# Designing an antibody Fv against steroid Delta-isomerase

The target is steroid Delta-isomerase from Actinomycetes: MAAQQIRETAERYVQLVATGPTSEILSLYAPDAVVEDPIGSDPRHGHEAIEQLYQALESMERKTELHAARIVGNHAAVSFTLVGEAGGHRMTLSAIDAMEFDEQGRITSMRAYWGPRRPDQRTDLSPATGPSAR

The starting Fv, numbered sequentially along each chain, is: VH: EVQLVESGGVVVQPGGSLRLSCAASGFTFEFRIMSWVRQAPGKGLEWVSLISPDGDDKYYADSVKGRFTISRDNSKNSLYLQMSSLRAEDTALYYCASLLPGPSGLIPRGMDVWGKGTTVTVSS VL: DIQMTQSPSSLSASVGDRVTITCQASQVVKKALNWYQQKPGKAPKLLIYDASYLQTGVPSRFSGSGSGTDFTFTISSLQPEDIATYYCQQSWSIPLTFGPGTKVDIK

Folding the sequences together gives this model.
Amino acid sequence: MAAQQIRETAERYVQLVATGPTSEILSLYAPDAVVEDPIGSDPRHGHEAIEQLYQALESMERKTELHAARIVGNHAAVSFTLVGEAGGHRMTLSAIDAMEFDEQGRITSMRAYWGPRRPDQRTDLSPATGPSAR
Amino acid sequence: EVQLVESGGVVVQPGGSLRLSCAASGFTFEFRIMSWVRQAPGKGLEWVSLISPDGDDKYYADSVKGRFTISRDNSKNSLYLQMSSLRAEDTALYYCASLLPGPSGLIPRGMDVWGKGTTVTVSS
Amino acid sequence: DIQMTQSPSSLSASVGDRVTITCQASQVVKKALNWYQQKPGKAPKLLIYDASYLQTGVPSRFSGSGSGTDFTFTISSLQPEDIATYYCQQSWSIPLTFGPGTKVDIK
Repeated sequence: MAAQQIRETAERYVQLVATGPTSEILSLYAPDAVVEDPIGSDPRHGHEAIEQLYQALESMERKTELHAARIVGNHAAVSFTLVGEAGGHRMTLSAIDAMEFDEQGRITSMRAYWGPRRPDQRTDLSPATGPSAR
Repeated sequence: EVQLVESGGVVVQPGGSLRLSCAASGFTFEFRIMSWVRQAPGKGLEWVSLISPDGDDKYYADSVKGRFTISRDNSKNSLYLQMSSLRAEDTALYYCASLLPGPSGLIPRGMDVWGKGTTVTVSS
Repeated sequence: DIQMTQSPSSLSASVGDRVTITCQASQVVKKALNWYQQKPGKAPKLLIYDASYLQTGVPSRFSGSGSGTDFTFTISSLQPEDIATYYCQQSWSIPLTFGPGTKVDIK
């Protein structure tokens, strides 16, 4: 699998999350693909279950900004920001999506990493340079 | 087993204060929008408040704004509602609820997990 | 704020009947509309989310449809255990708002 093809699919995915219909997002997925969004949630198997996830996006105005995509073999890690607006409120999410691809360049696995603050967001905890803060 | 358990409901005088707690288990609490919903005796459901997964975004019904504060402690899998300046119309069964995850986790959806509720009675 | 109405406010039907409840939003909510069942003395239970999707573990006799402002909830063949009050709720806009409920009884 050429890394350029995987990169283009990942970039198209982020664009479709912002502007595309659910059917185009689904066309990027293999028929038996598995999605965890976010990681640790119940897995969604196959197009029918994955469709339900992305149809929620159609209920809001949304924009995305791609920050980085890293490709290794048949895997990609994609960093982006999603801004969603519905009913007069606005929320912003920064996510990393980990993707695996088949030989036809379709997504077979997607795991989305987003959530509340992580250790790298805690500026007052620097255990590597001082007394243990564990 | 996915579970939400509320506590702290008591009889309290008008103008009093009370803190409700909700303990979550069996799911990844820190990724969920959480909400309080109340139901006055013999009445329908009324949304009270919700809080984003990281706790930074908080929203309130007009009827409680300025008197109630929602908060969460993700390290304890706990949701809280601090109530003050309580009124007779705040008498209700208070439910803790978790919202379905969305693609961003920021957009409210249906409430798929509910506790059994804790009763708050505001009576002189 | 988006006000929700439901019709009818109550109904009685026989076991096996088709039951239909309607819900109307005062403003467009697209498909951000959910349906809950609440049995006496119990917490609400999500049945239908995003207008038409069946929550895991919910019997297939329950269904929902609609978009925009007008929504329909259907029980295709009423069962004795379906005695409950049913609520619609929009999740398009904060504040989140519920309909007033429809009480369903067996004749």

All structures and binding effects here are computed estimates, and none has been tested experimentally.

## 1. Heavy-chain L106V

L106 in CDR-H3 packs against target M91. What happens with the shorter valine?

Predicted affinity increases greatly, and this mutant becomes the incumbent. The pose shifts, and V106 lies against target strand residues L82, M91, T92 and L93, while heavy-chain I33, D57 and Y59 gain contacts nearby. The compact side chain probably lets the loop settle against this largely hydrophobic surface.

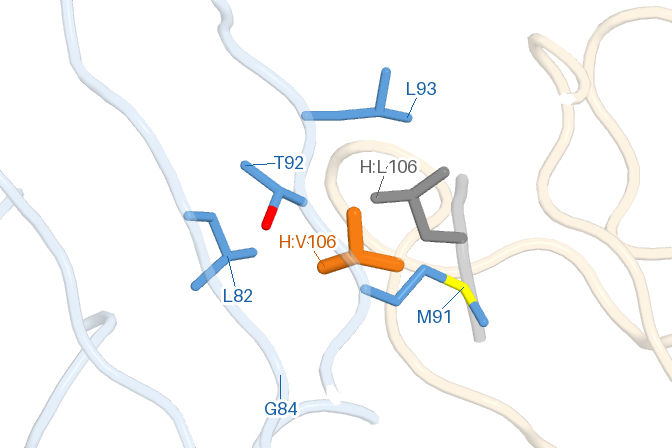
Heavy-chain L106V is shown with the old side chain in gray, the new one in orange, and target L82, G84, M91, T92 and L93 in blue. These views use one predicted model apiece and draw its polar contacts as dashes; the discussion ignores those that don't recur across predictions.

## 2. Light-chain W92A

W92 in CDR-L3 covers target S59, M60 and E61, where a helix ends. How does alanine compare?

The mutant ranks worse, so W92 stays. A92 only grazes target A86 and G87, and a methyl group is probably too small to replace the ring.

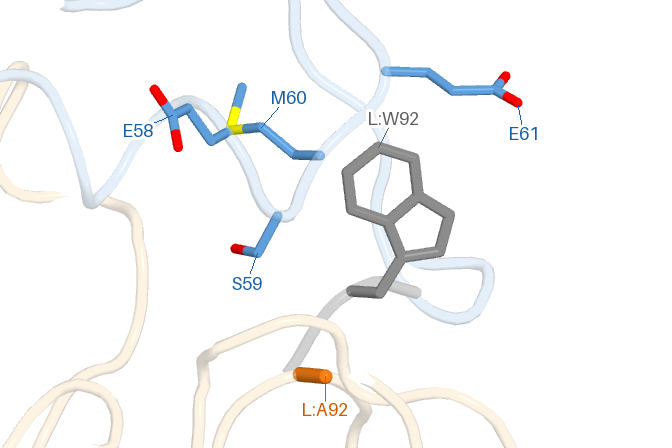
Light-chain W92A is shown with target E58, S59, M60 and E61.

## 3. Heavy-chain Y59N

Y59 in CDR-H2 rests on target H89 and M91 and hydrogen-bonds to the R90 backbone. What does asparagine do here?

The modelled interaction gets weaker, and the change is dropped. N59 just brushes target H89, apparently lacking the reach and flat surface that tyrosine offers this strand.

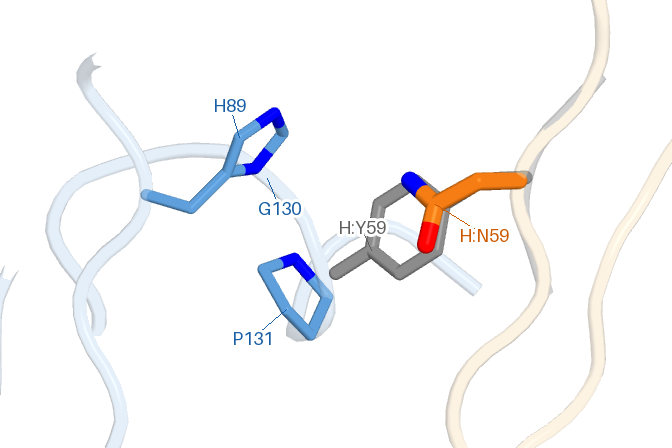
Heavy-chain Y59N is shown with target H89, G130 and P131, with the old binder laid onto the new pose.

## 4. Heavy-chain R109K

R109 in CDR-H3 hydrogen-bonds to the backbone of target Q52 and touches A56. What follows from swapping one positive side chain for another?

The change is predicted to be strongly deleterious and is discarded. The mutant has no reliably modelled pose, so its contacts cannot be read. Arginine's branched hydrogen-bonding tip may matter more than charge alone.

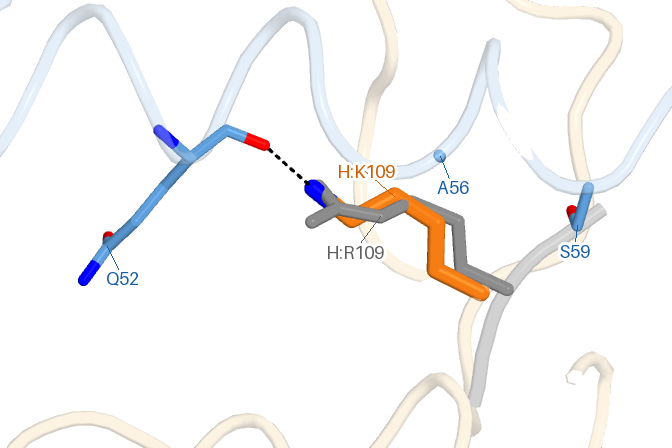
Heavy-chain R109K is shown with target Q52, A56 and S59.

## 5. Heavy-chain D57M

D57 in CDR-H2 lies against target M91. How does a hydrophobic methionine fare in its place?

Predicted affinity decreases, and D57 remains. M57 still touches target M91, but heavy-chain I33 and Y59 lose their contacts with it. The longer side chain may displace its neighbors.

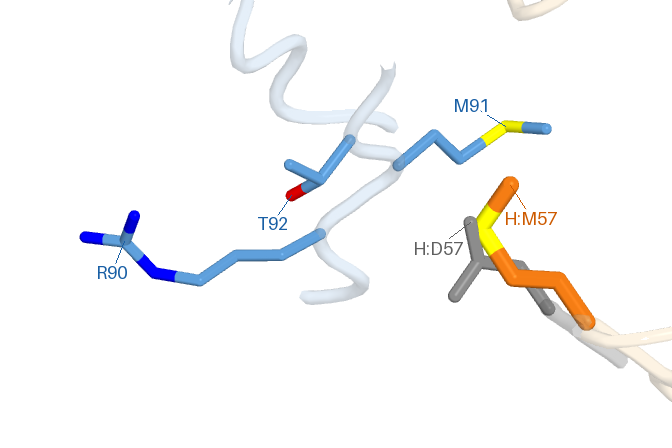
Heavy-chain D57M is shown with target R90, M91 and T92.

## 6. Light-chain D50W

D50 in CDR-L2 contacts Q55 on the target's helix. What is the effect of tryptophan?

This mutant ranks far worse and is set aside. Its placement on the target is uncertain, so crowding by the bulky ring is only a possible explanation.

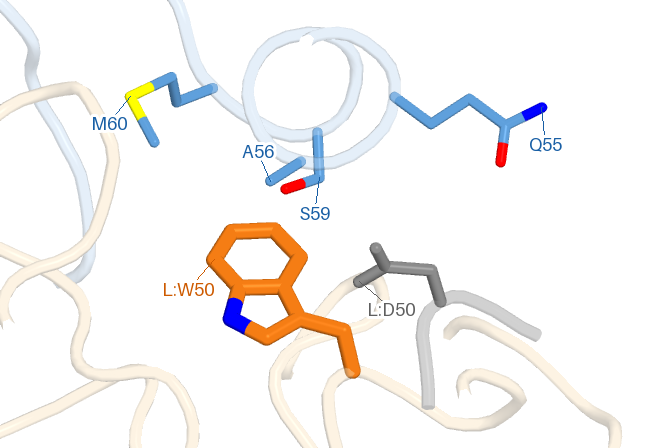
Light-chain D50W is shown with target Q55, A56, S59 and M60.

## 7. Heavy-chain S104Y

S104 in CDR-H3 touches target L82 and L93. What happens when it grows into a tyrosine?

The change is predicted to be beneficial and joins L106V in the incumbent. Y104 packs among target F80, L82, L93, A95, D97 and A112. Its side chain hydrogen-bonds to target Y13 and D97, and its backbone to D37. Tyrosine seems to match a hydrophobic pocket with polar partners at its far end.

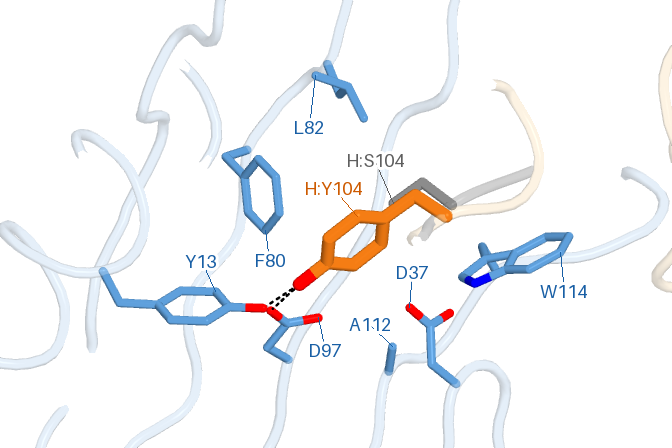
Heavy-chain S104Y is shown with target Y13, D37, F80, L82, D97, A112 and W114.

## 8. Light-chain D50Y

D50 now makes only glancing contact with target Q55, A56 and S59. How does tyrosine perform here?

The modelled interaction gets much weaker, so the aspartate stays. Y50 meets target A56, while heavy-chain I107 loses A56 and L57. Like the tryptophan result, this suggests that a large ring here interferes with CDR-H3 seating against the helix.

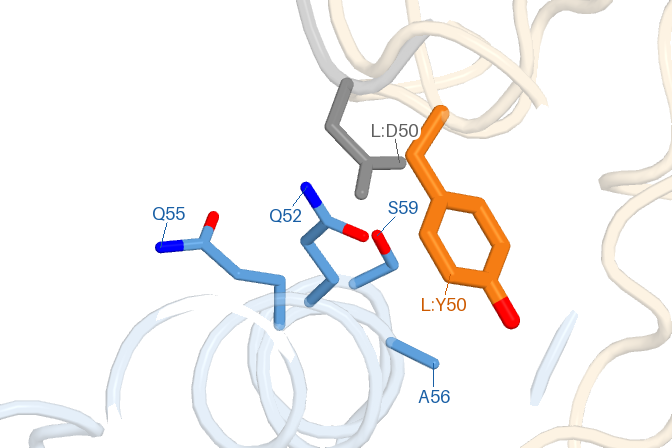
Light-chain D50Y is shown with target Q52, Q55, A56 and S59.

## 9. Heavy-chain D56E

D56 in CDR-H2 has no consistent contact with the target. What does lengthening it to glutamate do?

The change is predicted to be neutral, and the incumbent stands. E56 finds no steady partner either, and keeping the charge probably leaves little else to alter.

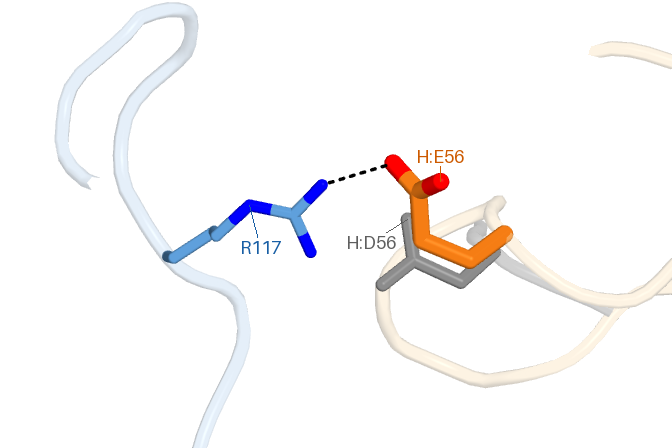
Heavy-chain D56E is shown with target R117.

## 10. Heavy-chain P103S

P103 in CDR-H3 sits against target helix residues L53, A56 and L57. How does serine compare?

Predicted affinity falls, and the proline is retained. Of those partners, S103 keeps only L57. Proline probably supplies both a nonpolar surface and a stiffer backbone next to heavy-chain Y104.

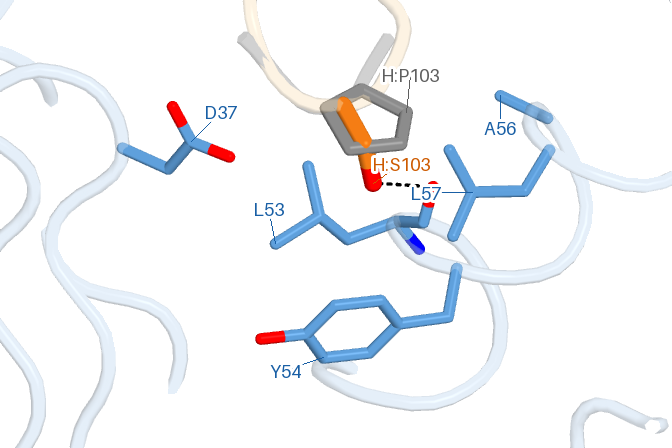
Heavy-chain P103S is shown with target D37, L53, Y54, A56 and L57.

## 11. Heavy-chain R109K

R109 still touches target A56 and bonds to the Q52 backbone. What does lysine do now that heavy-chain Y104 is present?

Again it ranks far worse and is rejected. K109 hydrogen-bonds to target S59 and the A56 backbone instead of Q52, while heavy-chain V106 and P108 lose M91 and I107 loses A56. Arginine may hold the loop in a position that lysine cannot maintain.

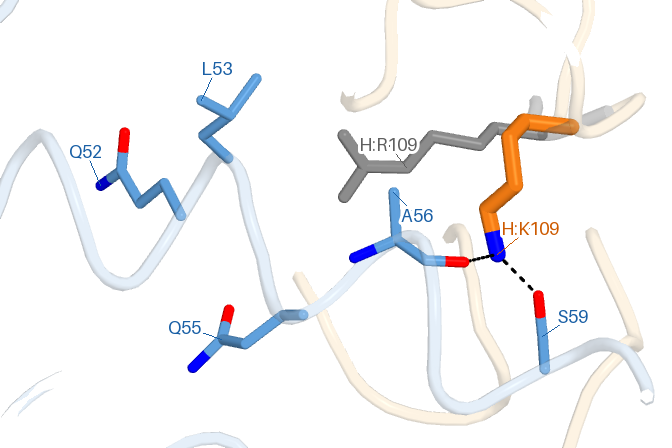
Heavy-chain R109K is shown with target Q52, L53, Q55, A56 and S59.

## 12. Heavy-chain Y104F

Y104 occupies the pocket and hydrogen-bonds to target Y13, D97 and D37. What happens without its hydroxyl?

The change is predicted to be very harmful, so tyrosine stays. The pose shifts, those hydrogen bonds disappear, and F104 lies against target L57, M60, L82, G84, M91, T92 and L93. The hydroxyl probably anchors the ring in the pocket and satisfies the polar groups there.

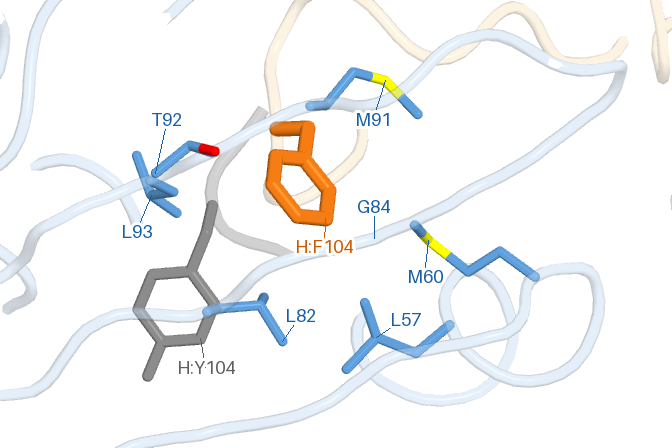
Heavy-chain Y104F is shown with target L57, M60, L82, G84, M91, T92 and L93.

## 13. Light-chain W92Y

W92 still spans target S59, M60 and E61. What is the effect of a smaller aromatic?

The modelled interaction gets stronger, and W92Y enters the incumbent. Y92 keeps only the S59 contact, while light-chain Y49 gains packing and a hydrogen bond with target Q52. Tyrosine may preserve the coverage that alanine lacked while letting the light chain sit better, though its own contacts do not explain the gain.

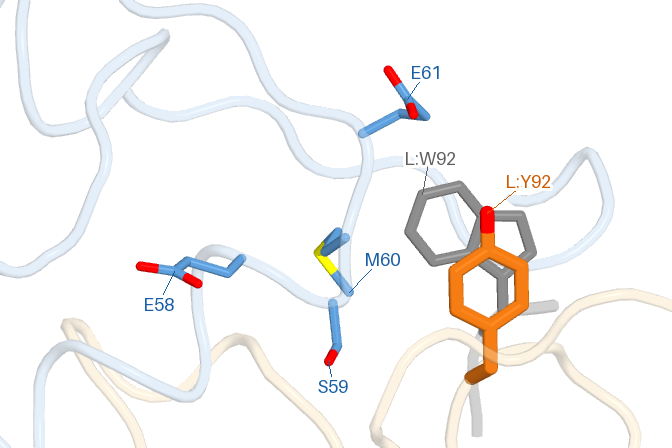
Light-chain W92Y is shown with target E58, S59, M60 and E61.

## 14. Heavy-chain G102R

G102 in CDR-H3 lightly brushes target D37 and L53. What does arginine do in this position?

Predicted affinity drops sharply, and glycine is kept. R102 packs on target A56 and bonds to its backbone, but heavy-chain E30, P53 and Y59 lose contacts elsewhere. The loop may depend on glycine's small size or backbone freedom.

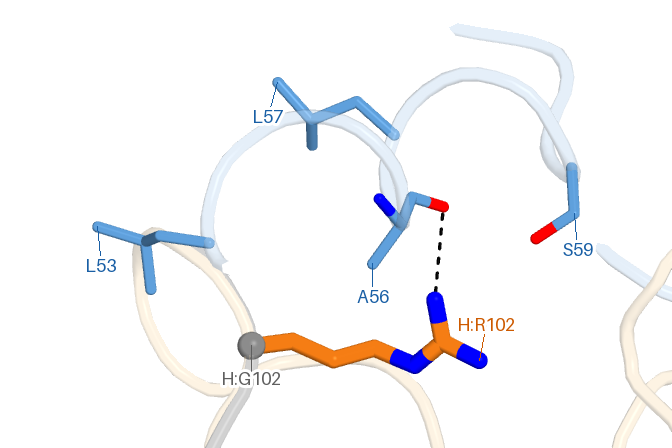
Heavy-chain G102R is shown with target L53, A56, L57 and S59.

## 15. Heavy-chain I33W

I33 in CDR-H1 has no steady target contact in the incumbent. How does tryptophan fare?

The change is predicted to be helpful and is carried forward. W33 reaches target M91, while heavy-chain V106 trades M91 for M60 and Y59 loses its bond to R90. Light-chain K31 and Y53 gain hydrogen bonds to target S59 and E51. The broad ring probably fills a gap beside the methionine.

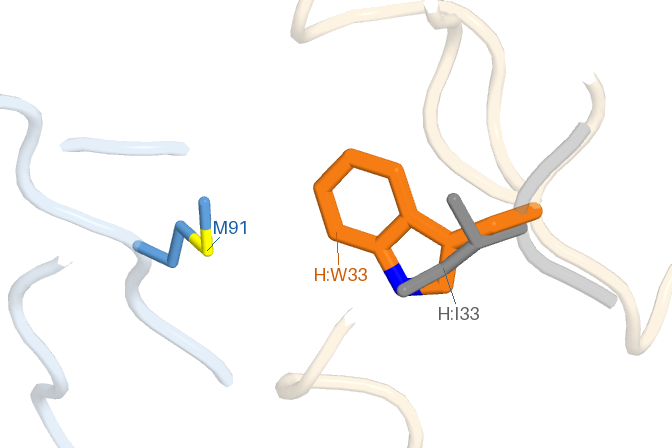
Heavy-chain I33W is shown with target M91.

## 16. Light-chain S93G

S93 in CDR-L3 skims target A86 and G87. What happens when its side chain is removed?

The change is predicted to be harmless but brings no clear gain, so the incumbent stays. G93 grazes target G87, and light-chain Y92 picks up A86 and G87. The serine side chain seems to contribute little.

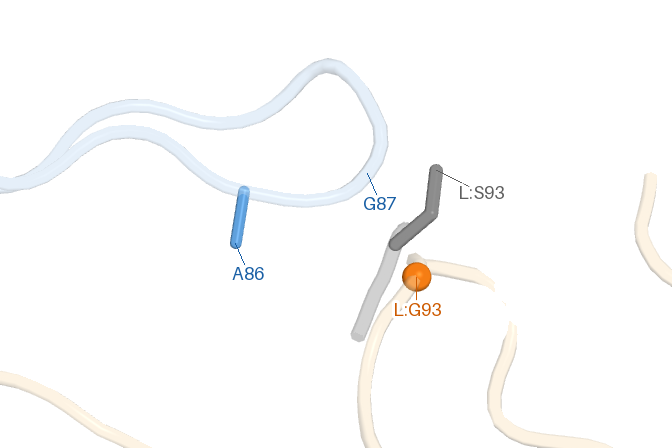
Light-chain S93G is shown with target A86 and G87.

## 17. Heavy-chain Y104A

Y104 retains its pocket contacts and its bonds to target Y13, D97 and D37. How does alanine compare?

The mutant ranks far worse and is dropped. A104 keeps just the backbone bond to target D37 and packing against L93. Together with the serine and phenylalanine results, this suggests that the pocket favors a ring and a hydroxyl together.

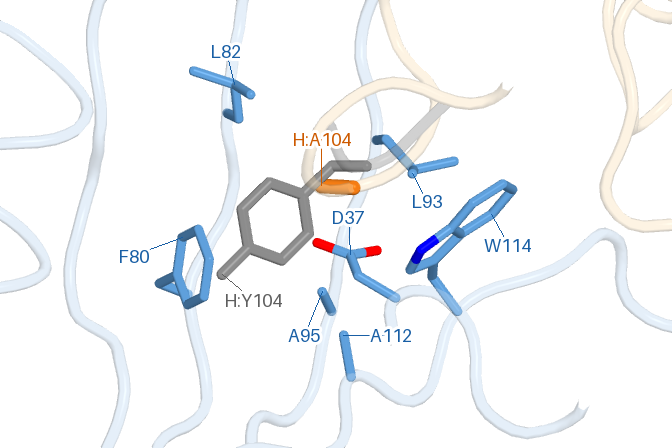
Heavy-chain Y104A is shown with target D37, F80, L82, L93, A95, A112 and W114.

## The final design and what the target favors

The best design combines heavy-chain I33W/S104Y/L106V with light-chain W92Y. It ranks far better than the start, and its interface is predicted with confidence.

Its sequence is: VH: EVQLVESGGVVVQPGGSLRLSCAASGFTFEFRWMSWVRQAPGKGLEWVSLISPDGDDKYYADSVKGRFTISRDNSKNSLYLQMSSLRAEDTALYYCASLLPGPYGVIPRGMDVWGKGTTVTVSS VL: DIQMTQSPSSLSASVGDRVTITCQASQVVKKALNWYQQKPGKAPKLLIYDASYLQTGVPSRFSGSGSGTDFTFTISSLQPEDIATYYCQQSYSIPLTFGPGTKVDIK

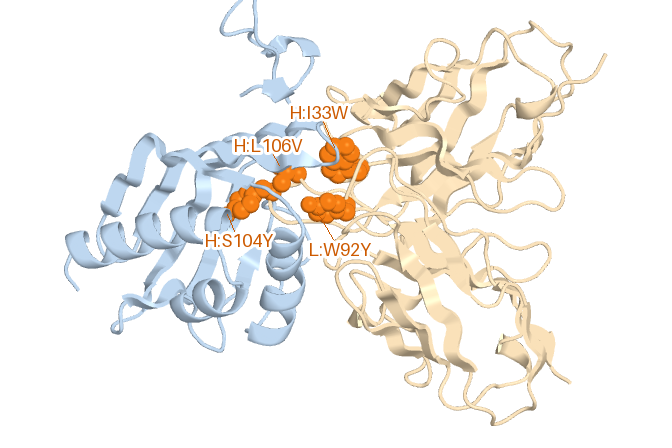
The final complex is shown with the target in pale blue, the binder in pale orange, and side chains that differ from the start as orange spheres.

The predictions favor an interface built around CDR-H3. Heavy-chain position 104 calls for tyrosine, with its ring among target F80, L82, L93, A95 and A112 and its hydroxyl reaching Y13 and D97. Around it, they favor heavy-chain glycine at 102, proline at 103 against the helix, compact valine at 106 against M60, L82 and L93, and arginine at 109 for the Q52 backbone.

Aromatic side chains suit the edges: heavy-chain W33 on target M91, heavy-chain Y59 on H89, and light-chain Y92 on S59. Light-chain position 50 does better with a small, polar aspartate beside target Q55, while heavy-chain 56 and light-chain 93 tolerate the modest changes tried.

The predictions argue against large rings at light-chain 50 and alanine at light-chain 92. In the heavy chain, they disfavor methionine at 57, asparagine at 59, arginine at 102 and serine at 103. Even seemingly conservative swaps, heavy-chain Y104F and R109K, carry a large predicted cost.